Client: Which surface does this binder cover? The target is large ribosomal subunit protein uL10 from Halorhodospira halophila, and the design is a 64-residue minibinder.

Target: MGLSLEQKKAMVQEVAAVAQEALTAVSAEYRGLTAGEMDQLRAQAREQGVYLRVVKNTLARRAVAGTEFECMTEGFYGPLLLAFSQDDPGAAARLVRDFRKKNESLVVRNVAFGGTLYGPEHLDRLASLPTRDEALSKLMATMRAPVQKLATTTNEVPGKLVRTLAAVRDAKEAA

Starting design: SPLEADIEKFYRRAGMGIINEIMKAFKASLLRKGYSKAERRRLSRQLYSTLMIAMKALARKLAQ

This is the structural model for those sequences.
Amino acid sequence: MGLSLEQKKAMVQEVAAVAQEALTAVSAEYRGLTAGEMDQLRAQAREQGVYLRVVKNTLARRAVAGTEFECMTEGFYGPLLLAFSQDDPGAAARLVRDFRKKNESLVVRNVAFGGTLYGPEHLDRLASLPTRDEALSKLMATMRAPVQKLATTTNEVPGKLVRTLAAVRDAKEAA
Amino acid sequence: SPLEADIEKFYRRAGMGIINEIMKAFKASLLRKGYSKAERRRLSRQLYSTLMIAMKALARKLAQ
Repeated sequence: MGLSLEQKKAMVQEVAAVAQEALTAVSAEYRGLTAGEMDQLRAQAREQGVYLRVVKNTLARRAVAGTEFECMTEGFYGPLLLAFSQDDPGAAARLVRDFRKKNESLVVRNVAFGGTLYGPEHLDRLASLPTRDEALSKLMATMRAPVQKLATTTNEVPGKLVRTLAAVRDAKEAA
Repeated sequence: SPLEADIEKFYRRAGMGIINEIMKAFKASLLRKGYSKAERRRLSRQLYSTLMIAMKALARKLAQ
């Protein structure tokens, strides 16, 4: 479907804004998907907080220019689908991996992370990354023992240090 | 691998934000509880060093 000039400008601006703040991106070929399968993918993307867009290659190149995802441009050809993870570093990769289990017609081209372009063989590794909340929980758990050791070494009453750490943990979880 | 390095860097950066918030709250708590300036410095250095070691180890583990 062709877009008006105004619609094309709006598309580029929308994708560019997402690309400037995203953590990870996945590019894929959607050619083999039915309209029903595409609707399912879009619904799953909304549920998982993944920005998903079918974008013409020229508009995609404009949108990612100047962002950490500019490296993806060399993979922009043919029917292009872009998925961006905004808060959860693994969300876009996980969405695509899980969808492909029943819909192999969705073919992964590249993944981009940390300003670097990676091949489709890295999709599973990115999909396995812990969520933001999981990583935070692991970090807080890892820090508990060092705080306890400090209390013992410094003759500090353990309860005071544990209460201090718990207060920080509660504030981070509320945020 | 380059991907493992990028993943480790990502989690270290995230962990630094959390460590900074912990240190801010810890220093404020020590001040409220009447610890001397020298004690607050010493305890803060010990906690920061320990948290940094733990955070770096976790980031490396997550990247593997």

Consultant: Its two helices cover a long, largely hydrophobic surface. It runs from a patch around the target's strand residues F113 and Y118, past R125 and L129, and along a helical stretch bearing L139, M143, P146 and L150. All structures here are predicted, and the binding outcomes are computed from them, not measured. Each trial is compared with the parent, the best design so far.

Client: What happens in the first trial, with F10->V and M55->L?

Consultant: The modelled interaction gets weaker. Binder F10 rests against target L23, P89 and F113, and valine trades L23 for T24. Leucine at 55 only grazes target L139, where methionine packs. The binder's N-terminus also loses its backbone hydrogen bonds to target Y118. Both replacements probably lack reach, though their effects can't be separated.

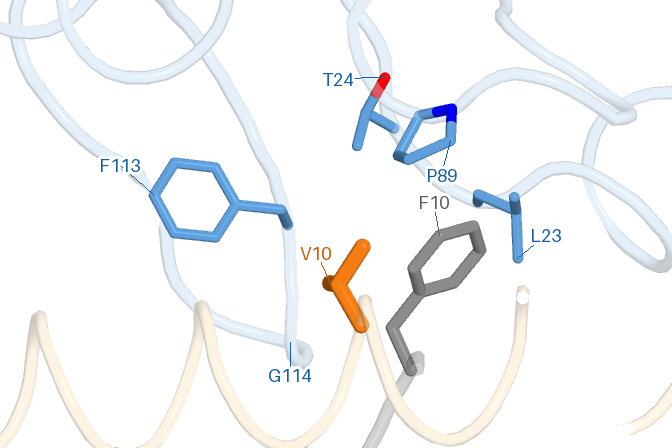
F10->V beside target L23, P89 and F113, with the old side chain gray, the new one orange and target residues blue. Each close-up shows one of several predicted models, with close polar atoms joined by dashes; only those that persist from model to model count as bonds in the text.

Client: And I7->F with F26->W?

Consultant: That design is far less likely to bind, by the model. Binder F7 adds target L126 to its neighbours, while W26 leaves target L161 for A151 and T154. Meanwhile, hydrogen bonds to target T116, R125 and P130 disappear. The extra bulk may push the binder out of position.

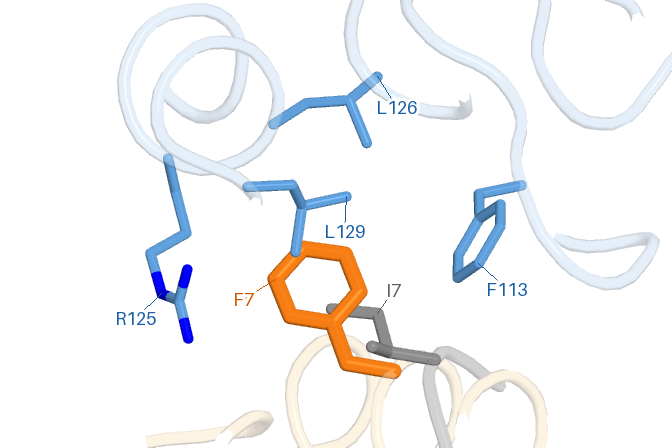
I7->F among target F113, R125, L126 and L129.

Client: What about I7->L with T50->E?

Consultant: The modelled interaction gets much stronger, and this becomes the parent. Binder L7 stays against target F113 and L129 but lets go of R125. E50 keeps threonine's contact with target P146 and adds a salt bridge to K149. Binder L47 and L51 now reach P146 too, although Y11 loses its hold on target L129 and P130. Leucine's shape and glutamate's charge are both plausible contributors.

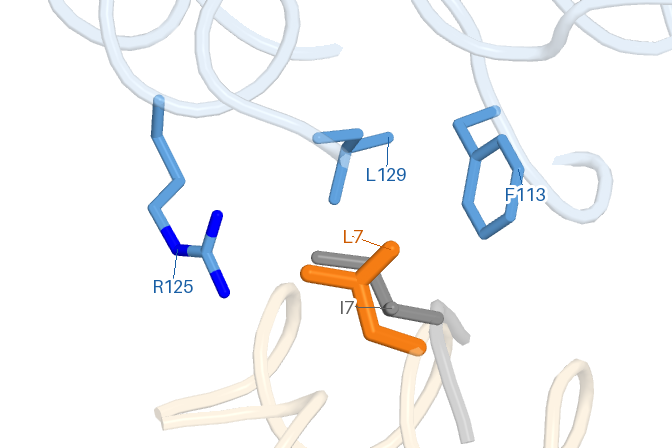
I7->L with target F113, R125 and L129.

Client: How do S29->H and Y35->L fare on that parent?

Consultant: Predicted binding weakens. Binder S29 only brushes target E156, whereas histidine settles against E156 and P158. In the binder's loop, Y35 lightly touches target T154, and leucine finds no lasting partner. These small shifts don't clearly explain the decline.

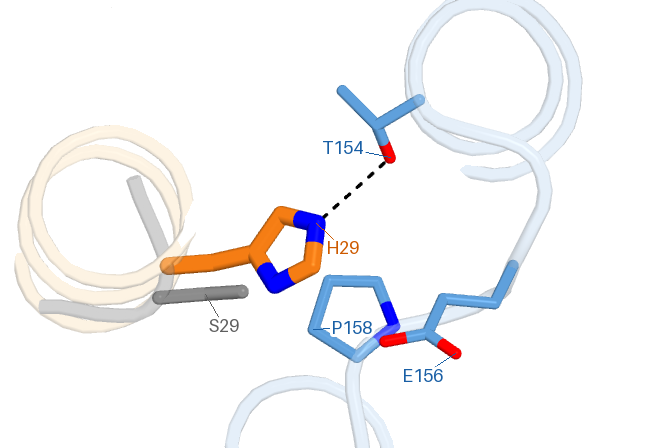
S29->H near target T154, E156 and P158.

Client: What do I18->F and E50->R do?

Consultant: They make the modelled interaction much weaker. Binder F18 keeps target L139 and M140 but loses M143. R50 stays on target P146 without the salt bridge to K149. A positive charge near that lysine is probably unwelcome, but the rigid ring at 18 may share the blame.

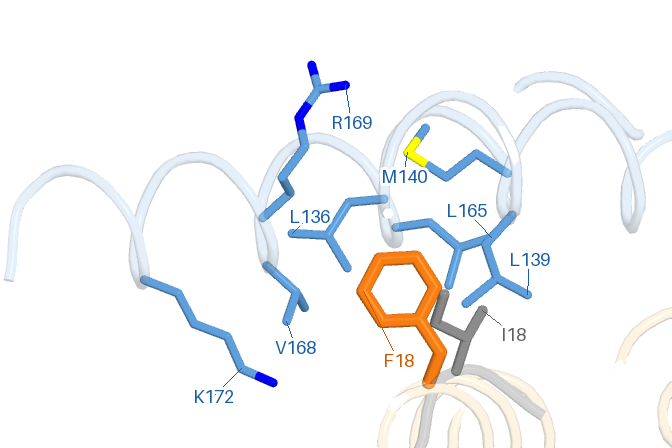
I18->F amid target L136, L139, M140, L165 and V168.

Client: Suppose the mutations are L51->F and L58->V.

Consultant: Binding becomes far less likely in the model. Binder F51 adds target V147 to M143 and P146, and V58 keeps leucine's partners, target K138, L139 and T142. The losses lie elsewhere: binder I18, Q46 and L47 part from target M143, L150 and V147, respectively. The larger ring may crowd its neighbours, or valine may fill its site less well.

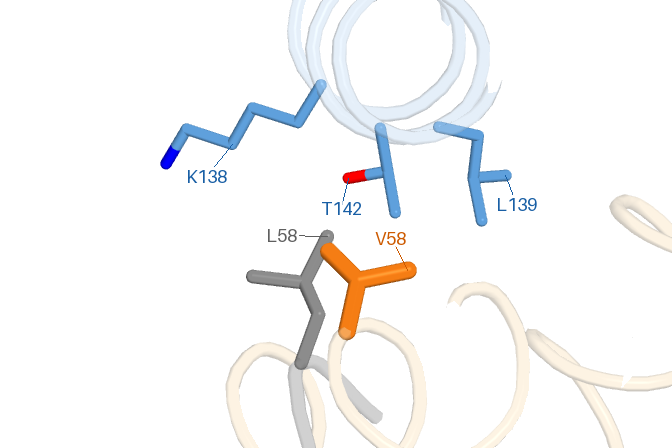
L58->V facing target K138, L139 and T142.

Client: And the trial with Y11->H and L58->W?

Consultant: The predicted interaction is weaker. Binder Y11 skims target L129, P130, A135 and L139, while histidine skims only L129. W58 gives up target T142, packs against A135 and hydrogen-bonds to its backbone. Those additions apparently don't make up for what the pair costs.

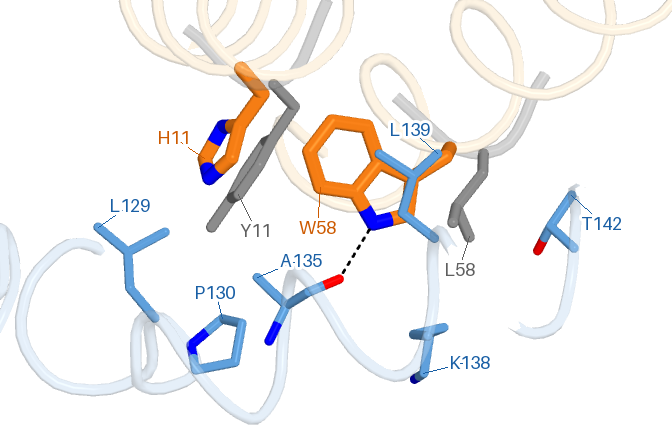
L58->W and Y11->H around target L129, P130, A135, K138, L139 and T142.

Client: What comes of L3->D with A54->L?

Consultant: By the model, the design is much less likely to bind. In the parent, binder L3 lies against target Y118, H122 and R125, and A54 sits on target T142. The variant can't be placed reliably, so its contacts are unknown. Aspartate may strip away useful hydrophobic packing, and leucine may be too large for alanine's space.

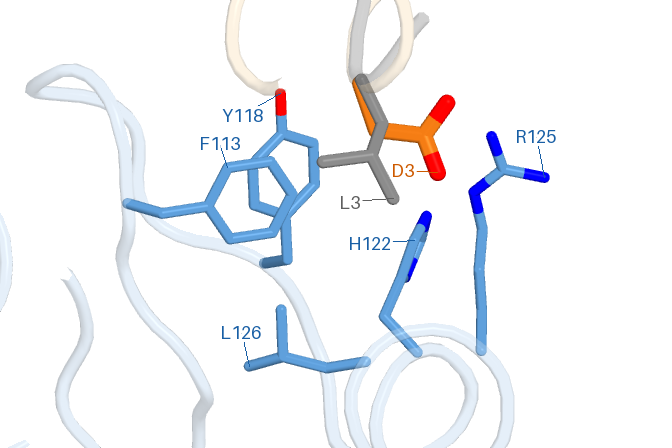
L3->D with target F113, Y118, H122, R125 and L126.

Client: How about E21->A with L58->E?

Consultant: The modelled interaction gets stronger, so both mutations pass into the parent. Binder E21 has no stable partner, whereas alanine meets the hydrophobic target V168. E58 retains leucine's contacts with target K138, L139 and T142. Its charge may suit the nearby lysine, although no salt bridge appears. Binder L3, Y11 and L62 also gain packing, and neither mutation can take sole credit.

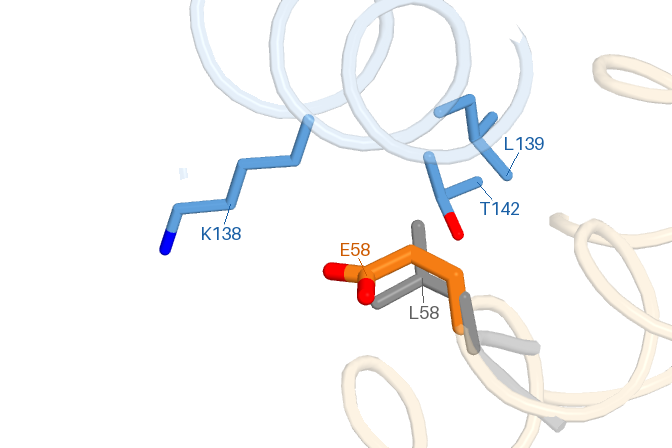
L58->E alongside target K138, L139 and T142.

Client: Where do G15->D and S29->Y lead?

Consultant: To a much weaker predicted interaction. Binder G15 lies just within reach of target L139 and M143, and aspartate holds no steady contact there. Y29 preserves serine's hydrogen bond to target E156 and adds packing, but binder I18 slips off target M143. A charge beside that hydrophobic stretch is a reasonable suspect, without clearing the tyrosine.

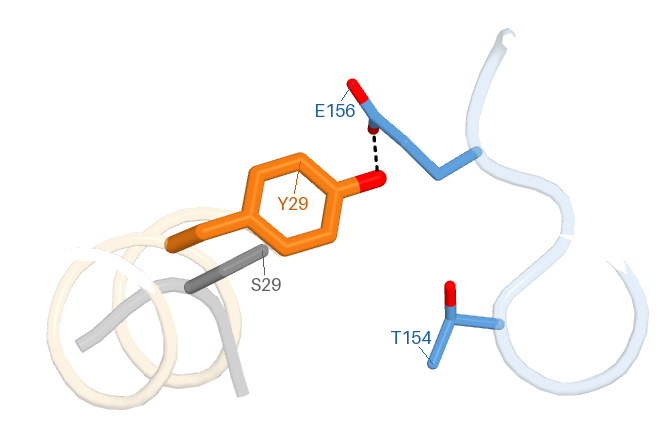
S29->Y next to target T154 and E156.

Client: What is the result for L7->V and L47->F?

Consultant: The model makes this variant far less likely to bind. Binder V7 still touches target F113 and L129, and F47 adds target V147 to P146 and L150. However, binder Y35 and Q46 lose their packing on target T154 and L150. As at position 51, a phenylalanine reaching V147 may disturb its surroundings, though the shorter valine could also fit more loosely.

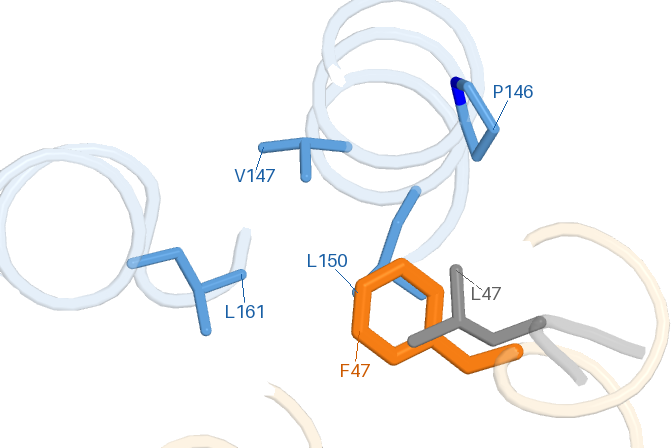
L47->F among target P146, V147, L150 and L161.

Client: And A14->V together with F26->Y?

Consultant: Predicted binding is about the same, and the parent stays. Binder V14 makes fuller contact with target L139 than alanine does. Y26 moves from target L150 and T154 to V157, and binder Y35 loses its hydrogen bond to the T154 backbone. The gains and losses may cancel, or each may matter little.

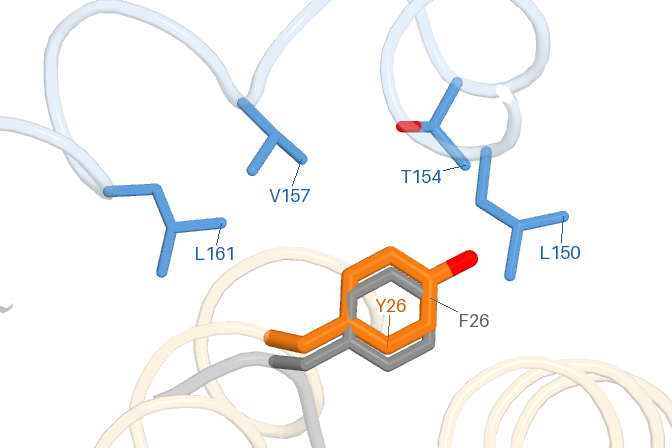
F26->Y with target L150, T154, V157 and L161.

Client: What follows from M55->S and L62->Q?

Consultant: The modelled interaction weakens. Binder M55 leans on target M143, which serine scarcely reaches. Q62 keeps the backbone hydrogen bond to target R125 but exchanges L139 for packing and a hydrogen bond at A135. Polar side chains seem a poor trade for hydrophobic cover here.

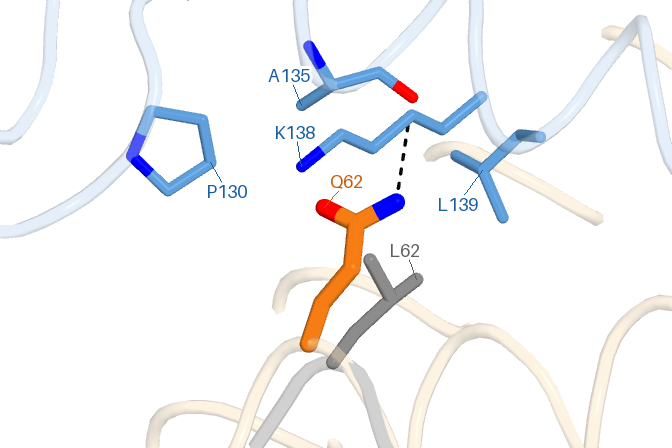
L62->Q near target P130, A135, K138 and L139.

Client: How does the trial of D6->E and A57->K turn out?

Consultant: It is roughly level with the parent in the model, and isn't carried forward. Binder E6 remains on target F113 but lacks aspartate's hydrogen bonds to T116 and Y118. Position 57 has no consistent target contact as either residue. Those hydrogen bonds therefore look dispensable in this pairing.

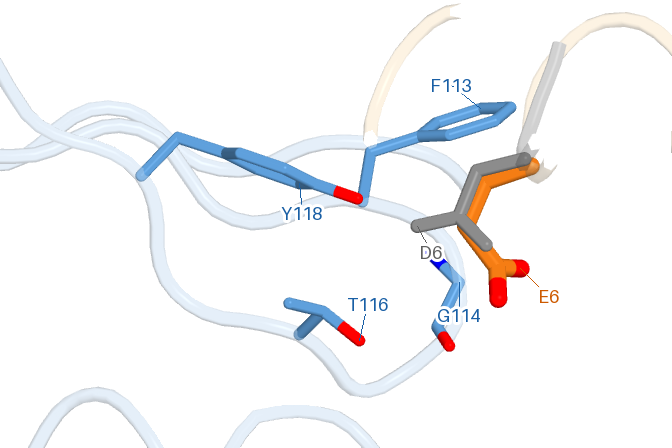
D6->E beside target F113, G114, T116 and Y118.

Client: What about Y35->T and E50->D?

Consultant: The modelled interaction is essentially unchanged, so the parent stands. Binder T35 loses tyrosine's packing and hydrogen bond at target T154. D50 keeps target P146 but no longer bridges to K149. This suggests the salt bridge itself isn't essential, although a negative charge nearby may still help.

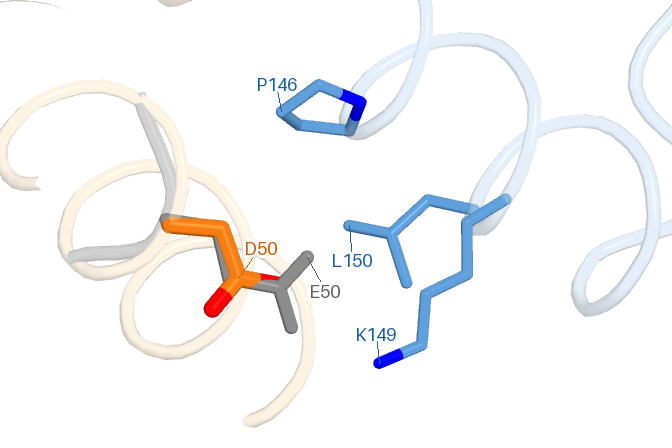
E50->D by target P146, K149 and L150.

Client: And L7->H with A63->Y?

Consultant: Predicted binding falls sharply. Binder H7 keeps target F113 and L129, adds P89 and P130, and hydrogen-bonds to the P130 backbone. Y63 meets target L129 but loses the backbone hydrogen bond to R125. Binder I22 comes off target M143, and E58 and L62 off target L139. A polar ring may be costly in this hydrophobic pocket, or the two rings together may displace the helices.

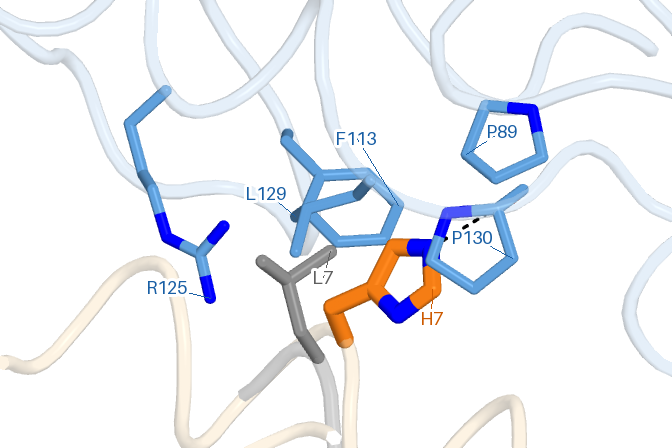
L7->H among target P89, F113, R125, L129 and P130.

Client: Which design is best overall?

Consultant: The one carrying I7->L, E21->A, T50->E and L58->E. By the model, it is far more likely to bind than the start, and its interface is predicted with confidence.

Final design: SPLEADLEKFYRRAGMGIINAIMKAFKASLLRKGYSKAERRRLSRQLYSELMIAMKAEARKLAQ

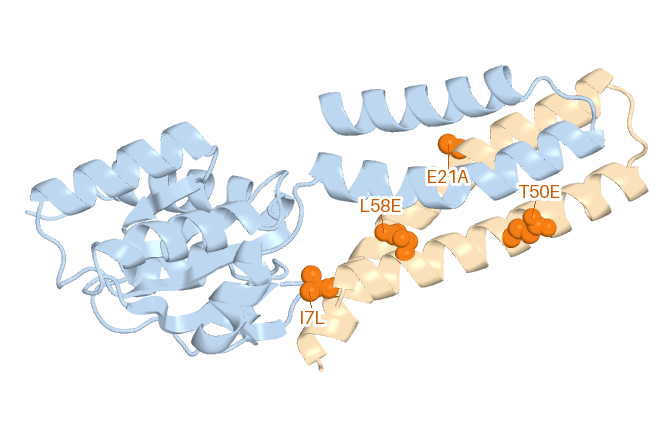
The whole final complex, with the target pale blue, the binder pale orange and side chains that differ from the start as orange spheres.

Client: So what does this target want from a binder?

Consultant: The predictions favor well-fitted hydrophobic side chains along both helices. Binder L3, L7 and F10 cover the target patch around F113, Y118 and L129. Binder I18, I19, I22, L51 and M55 gather around target M143, while F26 and L47 cover target L150, and L62 covers target L139. They also favor a small residue at binder 21, facing target V168, and acidic residues at 50 and 58, near target K149 and K138.

Because mutations come in pairs, the warnings are inferences. The predictions disfavor aromatic rings in place of the aliphatic side chains at binder 7, 18, 47 and 51, less reach at 10 or 55, negative charge at 3 or 15, and positive charge at 50. Preserving the hydrophobic fit across the whole surface appears to matter more than adding any one hydrogen bond.